Scientist: The target is a serine protease from Paenibacillaceae.

Target sequence: MSYFIISQDERFVHAVEPDGISRAVPRELLTLERIGEMDDWVLQFPIKEQQRLQGGLFVDFIQHPVTLWSDRLKSLLVRCSKKLKFQPVVLTDLKRLRQEPYWLMAAPEVHCLSNESEFHKDGSLKRPVIDERMAGLQPMMKVGGIREDLFIVSLGVAESILRRDFIGVRLTRIEGIYEENGGIA

Starting binder: MDKEEKEEIIKAFHNGTLDEEEKKKLIKKGKKIIKENGYEVDANEDFEDDWLDVYSELLEIKEK

The predicted pose of the binder on its target:
Amino acid sequence: MSYFIISQDERFVHAVEPDGISRAVPRELLTLERIGEMDDWVLQFPIKEQQRLQGGLFVDFIQHPVTLWSDRLKSLLVRCSKKLKFQPVVLTDLKRLRQEPYWLMAAPEVHCLSNESEFHKDGSLKRPVIDERMAGLQPMMKVGGIREDLFIVSLGVAESILRRDFIGVRLTRIEGIYEENGGIA
Amino acid sequence: MDKEEKEEIIKAFHNGTLDEEEKKKLIKKGKKIIKENGYEVDANEDFEDDWLDVYSELLEIKEK
Repeated sequence: MSYFIISQDERFVHAVEPDGISRAVPRELLTLERIGEMDDWVLQFPIKEQQRLQGGLFVDFIQHPVTLWSDRLKSLLVRCSKKLKFQPVVLTDLKRLRQEPYWLMAAPEVHCLSNESEFHKDGSLKRPVIDERMAGLQPMMKVGGIREDLFIVSLGVAESILRRDFIGVRLTRIEGIYEENGGIA
Repeated sequence: MDKEEKEEIIKAFHNGTLDEEEKKKLIKKGKKIIKENGYEVDANEDFEDDWLDVYSELLEIKEK
């Protein structure tokens, strides 16, 4: 079974970044249990000043400084999983009078990394290895037990993403292991 | 139209290895299961969207 990391494609060097969102949105709220606390919030952020001067690209997947999903990408993910929750965010380019809808997301958090995974000395993830028993048949999950904002999709979801013309999305195959003990017939 | 057919379709979507004809067979089976459980999936022009919609709806159907 194949799993993929979805990440921002850094080759799109002019991808917009929201200004001020890290202070406004506590990371602790981005869980299935707590994302609803933002239901009454009005979340609107300008893009960074340098991007307003030079123009920026409103890519479909942003991870700097927080993870944001474009409206197009969110619409696909809702069809892939019924266990996701979203909160709207508007990004603005005030110089060009442009507004684009984006979404914060909460996904099922699964501690799916195997002991074969490698970490740097500072505790950041170096090489993830998925425990396929723990990952199961979930279409999309957030990896638990790490500092990084790491999202994993199944091959079917990855193919659904690749069939479309999303901008700035990278899918990277991740190593998996499956330990078969105890035998089930 | 039971648990085994539902699981077959879910696993097939996860594995992502089926060709068009195989997907269309499972879409037909999946739509039948969905209808038997009191739901319905609208037809799409692209069968790949039907494949996605059937998969998504089957994930919501609760087994007895």

Colleague: All structures and binding effects here are predictions; none is measured.

Scientist: The first variant puts asparagine in place of the binder's His14, leucine in place of Gly16 and phenylalanine in place of Asp46. On the target, His14 touches Leu137, Gln138 and Ser154, Gly16 grazes Leu155 and Glu159, and Asp46 pairs with Arg163. Does the modelled complex tighten or loosen?

Colleague: It loosens, and no reliable pose emerges. Losing the histidine's packing or the salt bridge could be responsible.

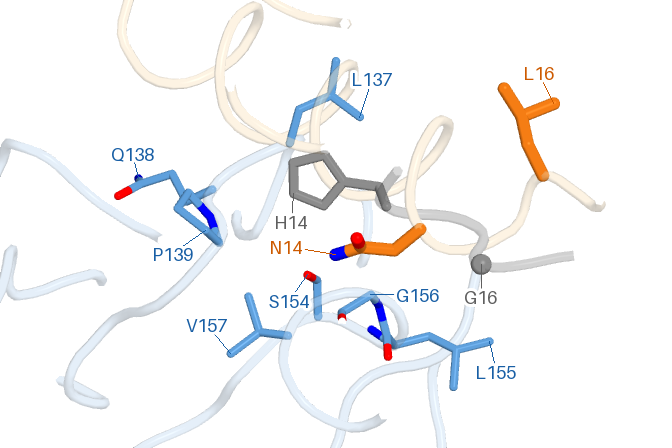
Asparagine at 14 and leucine at 16, overlaid on the earlier pose near target Leu137 and Ser154, with old side chains gray, new ones orange and target residues blue. Throughout, dashed lines are the polar contacts of just the one model drawn; the text follows the consensus of the predictions, so the two can differ.

Scientist: Take serine in place of Phe13, isoleucine in place of Asn15 and glutamate in place of Asp53. The originals respectively rest on target Gly156 and Val157, brush Met1 and Leu155, and pair with Arg79. Worth keeping?

Colleague: No, predicted binding declines and the placement is uncertain. Serine may leave a hydrophobic gap, but the substitutions can't be judged separately.

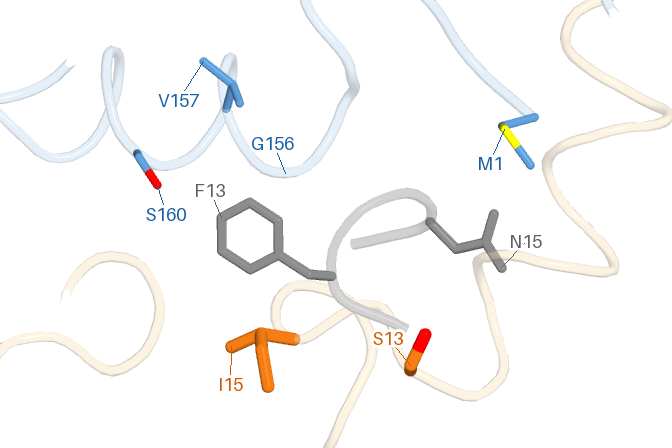
Serine at 13 and isoleucine at 15, overlaid on the earlier pose near target Met1, Gly156 and Val157.

Scientist: Now lysine in place of Thr17, glycine in place of Ser56 and methionine in place of Leu59. Thr17 has no lasting contact, Ser56 hydrogen-bonds to target Arg79's backbone, and Leu59 lies against Pro139. Can this variant out-bind the parent sequence?

Colleague: Yes, by a wide predicted margin, and it becomes the parent sequence. Lys17 lies against target Leu155, and its backbone hydrogen-bonds to Glu159, while Gly56 and Met59 make only glancing contacts. The new grip at 17 is a plausible cause, though not isolated.

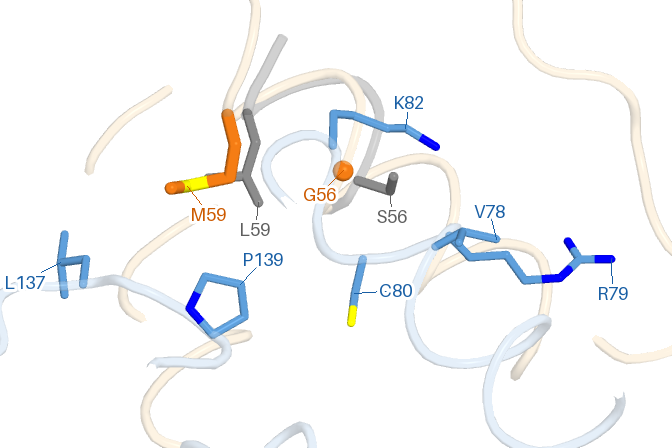
Glycine at 56 and methionine at 59, near target Arg79, Cys80 and Pro139.

Scientist: Is tyrosine in place of Lys23, which sits near the target's similarly charged Arg163, harmful or helpful?

Colleague: Helpful, the prediction says, so it stays. Tyr23 hydrogen-bonds to that arginine, and binder Asp49 gains a salt bridge to target Arg79. Relieving charge repulsion probably contributes.

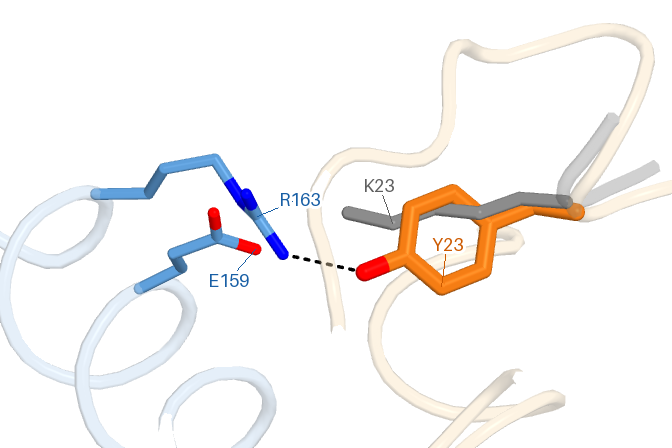
Tyrosine at 23, near target Glu159 and Arg163.

Scientist: Which way does binding move with glutamine in place of Glu48 and lysine in place of Leu52? Glu48 pairs with target Arg163 and Arg164; Leu52 nestles against Leu76, Arg79 and Cys80.

Colleague: Sharply downward in the model, with no dependable pose. Removing an acid and adding a base probably suits this arginine-rich surface poorly, and the leucine's packing may be missed.

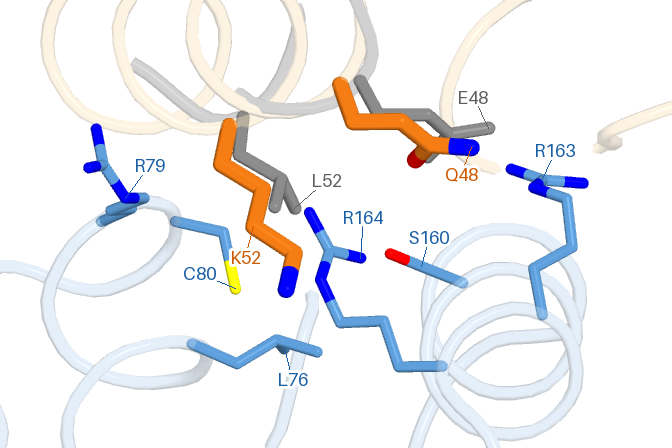
Glutamine at 48 and lysine at 52, overlaid on the earlier pose near target Leu76, Arg79 and Arg163.

Scientist: Consider tyrosine in place of Phe13, valine in place of Leu52 and lysine in place of Tyr55. Phe13 now just grazes target Gly156, Leu52 sits as before, and Tyr55 covers Pro139 and hydrogen-bonds to Leu137's backbone. Gain, loss or neutral?

Colleague: A large predicted loss, without a trustworthy pose. Shortening the leucine and removing the ring at 55 could both weaken hydrophobic packing.

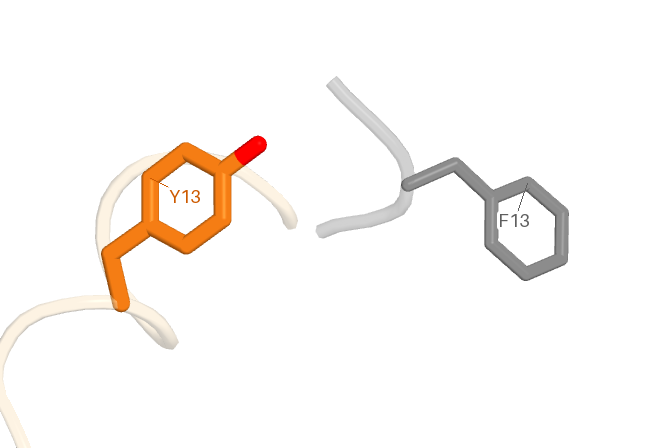
Tyrosine at 13, overlaid on the earlier pose, with no target residue close enough to draw.

Scientist: Does isoleucine in place of Val54, which has no regular target contact, tighten or loosen the modelled complex?

Colleague: It loosens it greatly, leaving the pose unsettled. The contacts don't explain why.

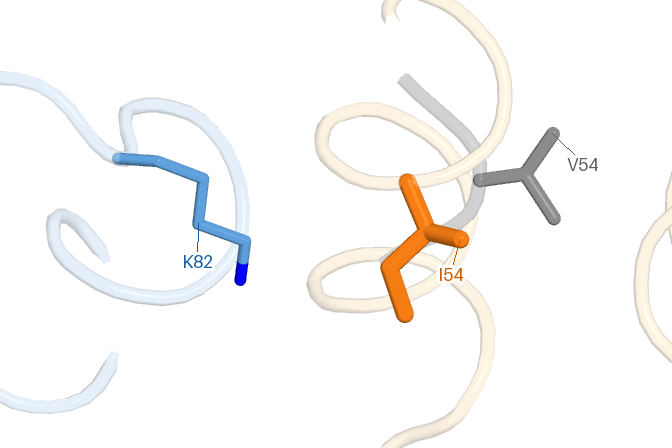
Isoleucine at 54, overlaid on the earlier pose near target Lys82.

Scientist: Would aspartate in place of Phe47, a loop residue also without a stable target contact, be worth keeping?

Colleague: No, computed binding declines. Asp47 forms salt bridges with target Arg79 and Arg164, but binder Asp49 trades its Arg79 salt bridge for Arg163, and Tyr23 loses its hydrogen bond. The rearrangement may cost more than the new pairs provide.

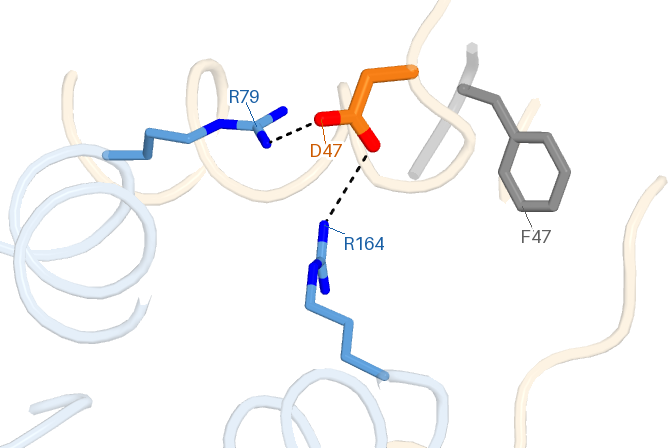
Aspartate at 47 near target Arg79 and Arg164, with the old binder overlaid on the new pose.

Scientist: Combine aspartate in place of Phe47 with methionine in place of Ile10 and proline in place of Glu48. Ile10 touches target Leu137, and Glu48 pairs with Arg163 and Arg164. Can this out-bind the parent sequence?

Colleague: Yes, in the prediction, and all three carry forward. Met10 only skims target Leu137, and neither Asp47 nor Pro48 keeps a contact. Binder Asp49 gains bonds to target Arg79, Ser160 and Arg163, while Tyr23 lets go. Proline might stiffen the helix start, but Asp49 gained those bonds with Asp47 alone too, so they can't fully explain the improvement.

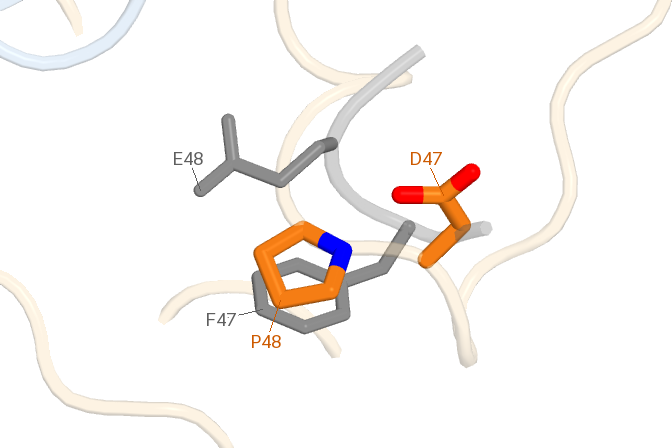
Aspartate at 47 and proline at 48, with the old binder overlaid on the new pose and no target residue close enough to draw.

Scientist: What about leucine in place of His14 and leucine in place of Lys62? His14 touches target Tyr3 and Leu137 and hydrogen-bonds with Gln138, Ser154 and Gly156; Lys62 has no consistent partner. Harmful or helpful?

Colleague: Helpful, by prediction, giving a new parent sequence. Leu14 fits against target Met1, Leu137, Pro139 and Ser154, with backbone hydrogen bonds to Leu155 and Gly156. Leu62 brushes target Leu137, which the binder's Glu7, Met10 and Met59 now press against. This largely hydrophobic patch seems to welcome nonpolar cover.

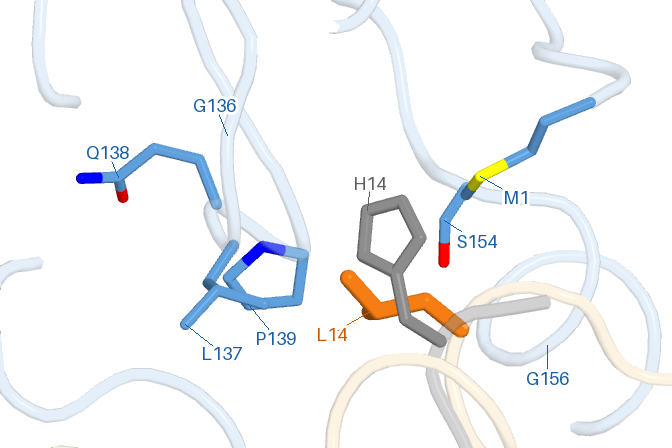
Leucine at 14, near target Met1, Leu137, Pro139 and Ser154.

Scientist: Next come methionine in place of Glu7, glycine in place of Leu52 and isoleucine in place of Met59. Glu7 and Met59 touch target Leu137, and Leu52 still meets Leu76, Arg79 and Cys80. Which way does binding move?

Colleague: Far downward, as computed, with no convincing pose. Glycine is my suspect, since it removes the packing side chain and tends to destabilize helices.

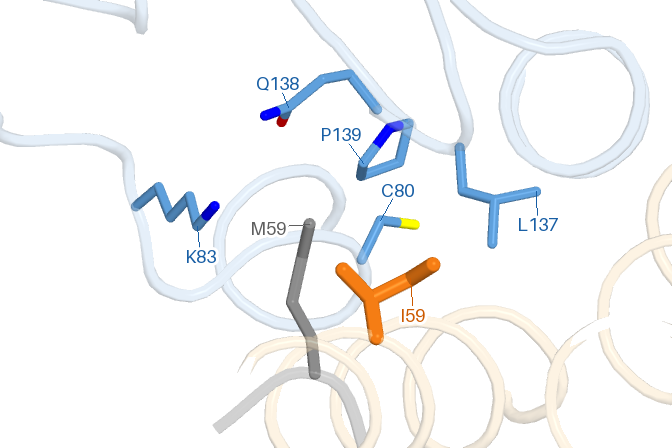
Isoleucine at 59, near target Cys80, Leu137 and Pro139.

Scientist: Take asparagine in place of Asp49, tyrosine in place of Asp50 and serine in place of Asp53. Asp49 bonds with target Arg79, Ser160, Arg163 and Arg164; the other two pair with Arg79. Gain, loss or neutral?

Colleague: A heavy predicted loss, and the binder finds no clear position. Neutral side chains can't form salt bridges, so the acidic cluster probably matters collectively.

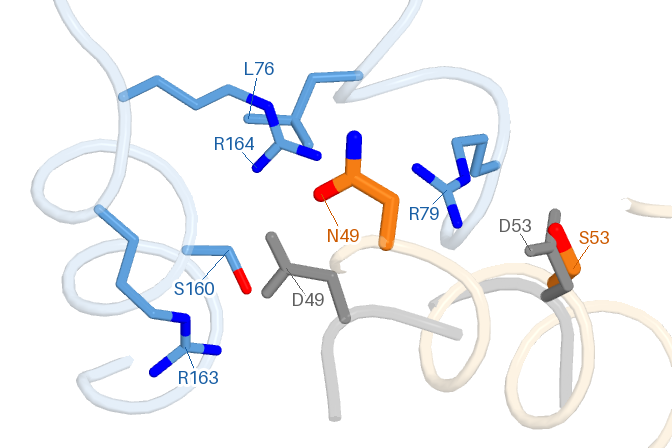
Asparagine at 49 and serine at 53, overlaid on the earlier pose near target Arg79, Arg163 and Arg164.

Scientist: With those contacts back in place, do alanine in place of Asp49 and methionine in place of Leu52 tighten or loosen the modelled complex?

Colleague: They loosen it severely, again without a reliable pose. Alanine can't pair with the target's arginines, and methionine may fit less snugly than leucine; either could be responsible.

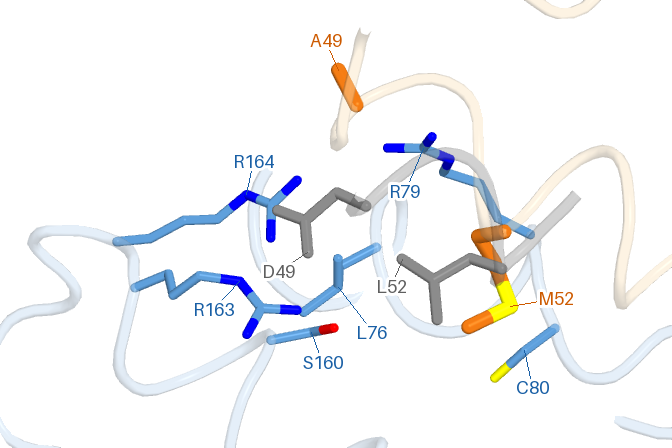
Alanine at 49 and methionine at 52, overlaid on the earlier pose near target Leu76, Cys80 and Arg163.

Scientist: Would serine in place of Leu14, which sits among target Met1, Leu137, Pro139 and Ser154, be worth keeping?

Colleague: No, predicted binding falls. Ser14 keeps the backbone hydrogen bonds and touches target Met1, but loses the remaining packing. That suggests nonpolar bulk matters here.

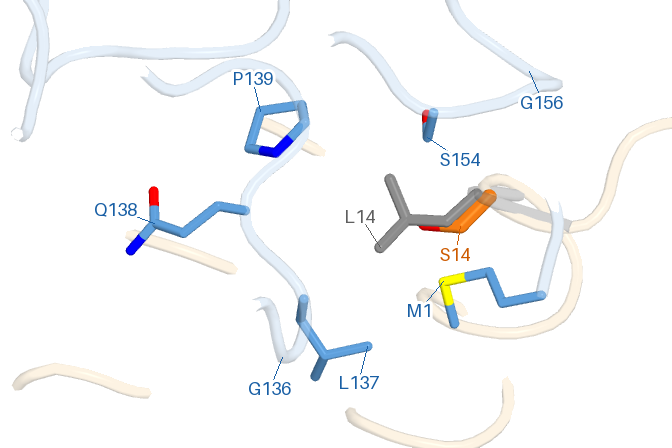
Serine at 14, near target Met1, Leu137 and Pro139.

Scientist: Lys17 rests on target Leu155, its backbone bonded to Glu159. Can a variant with arginine in place of Lys17 out-bind the parent sequence?

Colleague: No, they roughly tie in the model, so lysine stays. Arginine makes the same contacts, probably because both offer a long aliphatic stem.

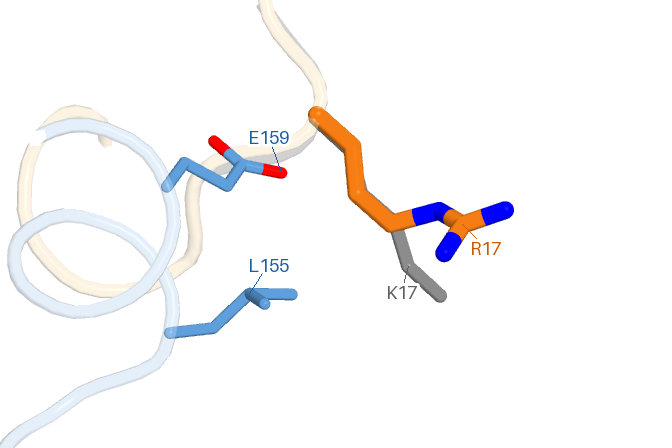
Arginine at 17, near target Leu155 and Glu159.

Scientist: Is serine in place of Gly56, which lightly touches target Arg79, Cys80 and Lys82, harmful or helpful?

Colleague: Neither, by prediction, so glycine stays. Ser56 hydrogen-bonds to target Arg79's backbone and touches Cys80 and Ser81, without evident benefit. That hints that glycine wasn't the source of the earlier large gain.

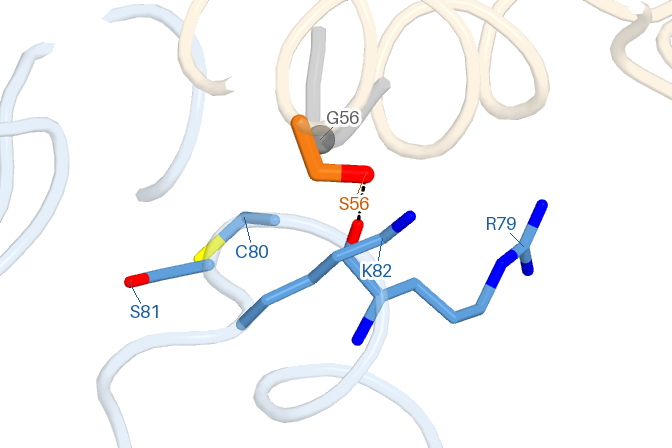
Serine at 56, near target Arg79, Cys80 and Ser81.

Scientist: Which design comes out best overall?

Colleague: The one carrying Met10, Leu14, Lys17, Tyr23, Asp47, Pro48, Gly56, Met59 and Leu62. It has a confidently modelled interface and is predicted to bind far better than the start.

Final binder: MDKEEKEEIMKAFLNGKLDEEEYKKLIKKGKKIIKENGYEVDANEDDPDDWLDVYGELMEILEK

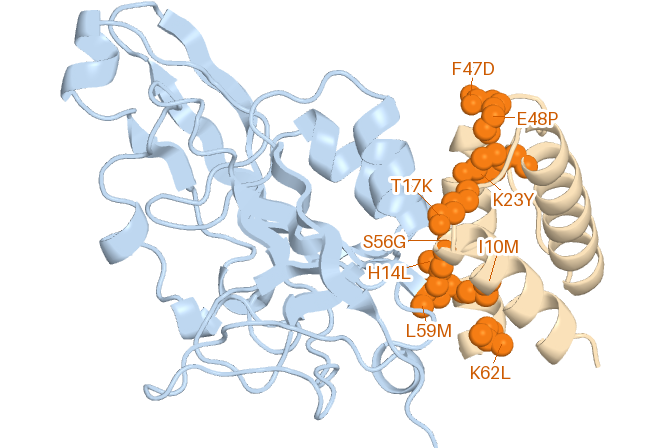
The final complex, with the target pale blue, the binder pale orange and side chains that differ from the start as orange spheres.

Scientist: What does this target want from a binder?

Colleague: The predictions favor nonpolar cover around target Leu137 and Pro139, supplied by the binder's Leu14, Met10, Tyr55 and Met59. They favor lysine or arginine at binder position 17, against target Leu155, and acids at 49, 50 and 53, facing the cluster of target Arg79, Arg163 and Arg164. Binder Trp51, never varied, covers target Gly156 and Val157. Leucine looks preferable at 52, against target Leu76 and Cys80: every variant replacing it fares far worse in the model, though each has other substitutions too.

The predictions argue against lysine at 23 near target Arg163, a small polar residue at 14, isoleucine at 54 and neutralizing the acidic cluster. Adding a salt bridge or hydrogen bond, as at 47 and 56, doesn't by itself ensure better predicted binding.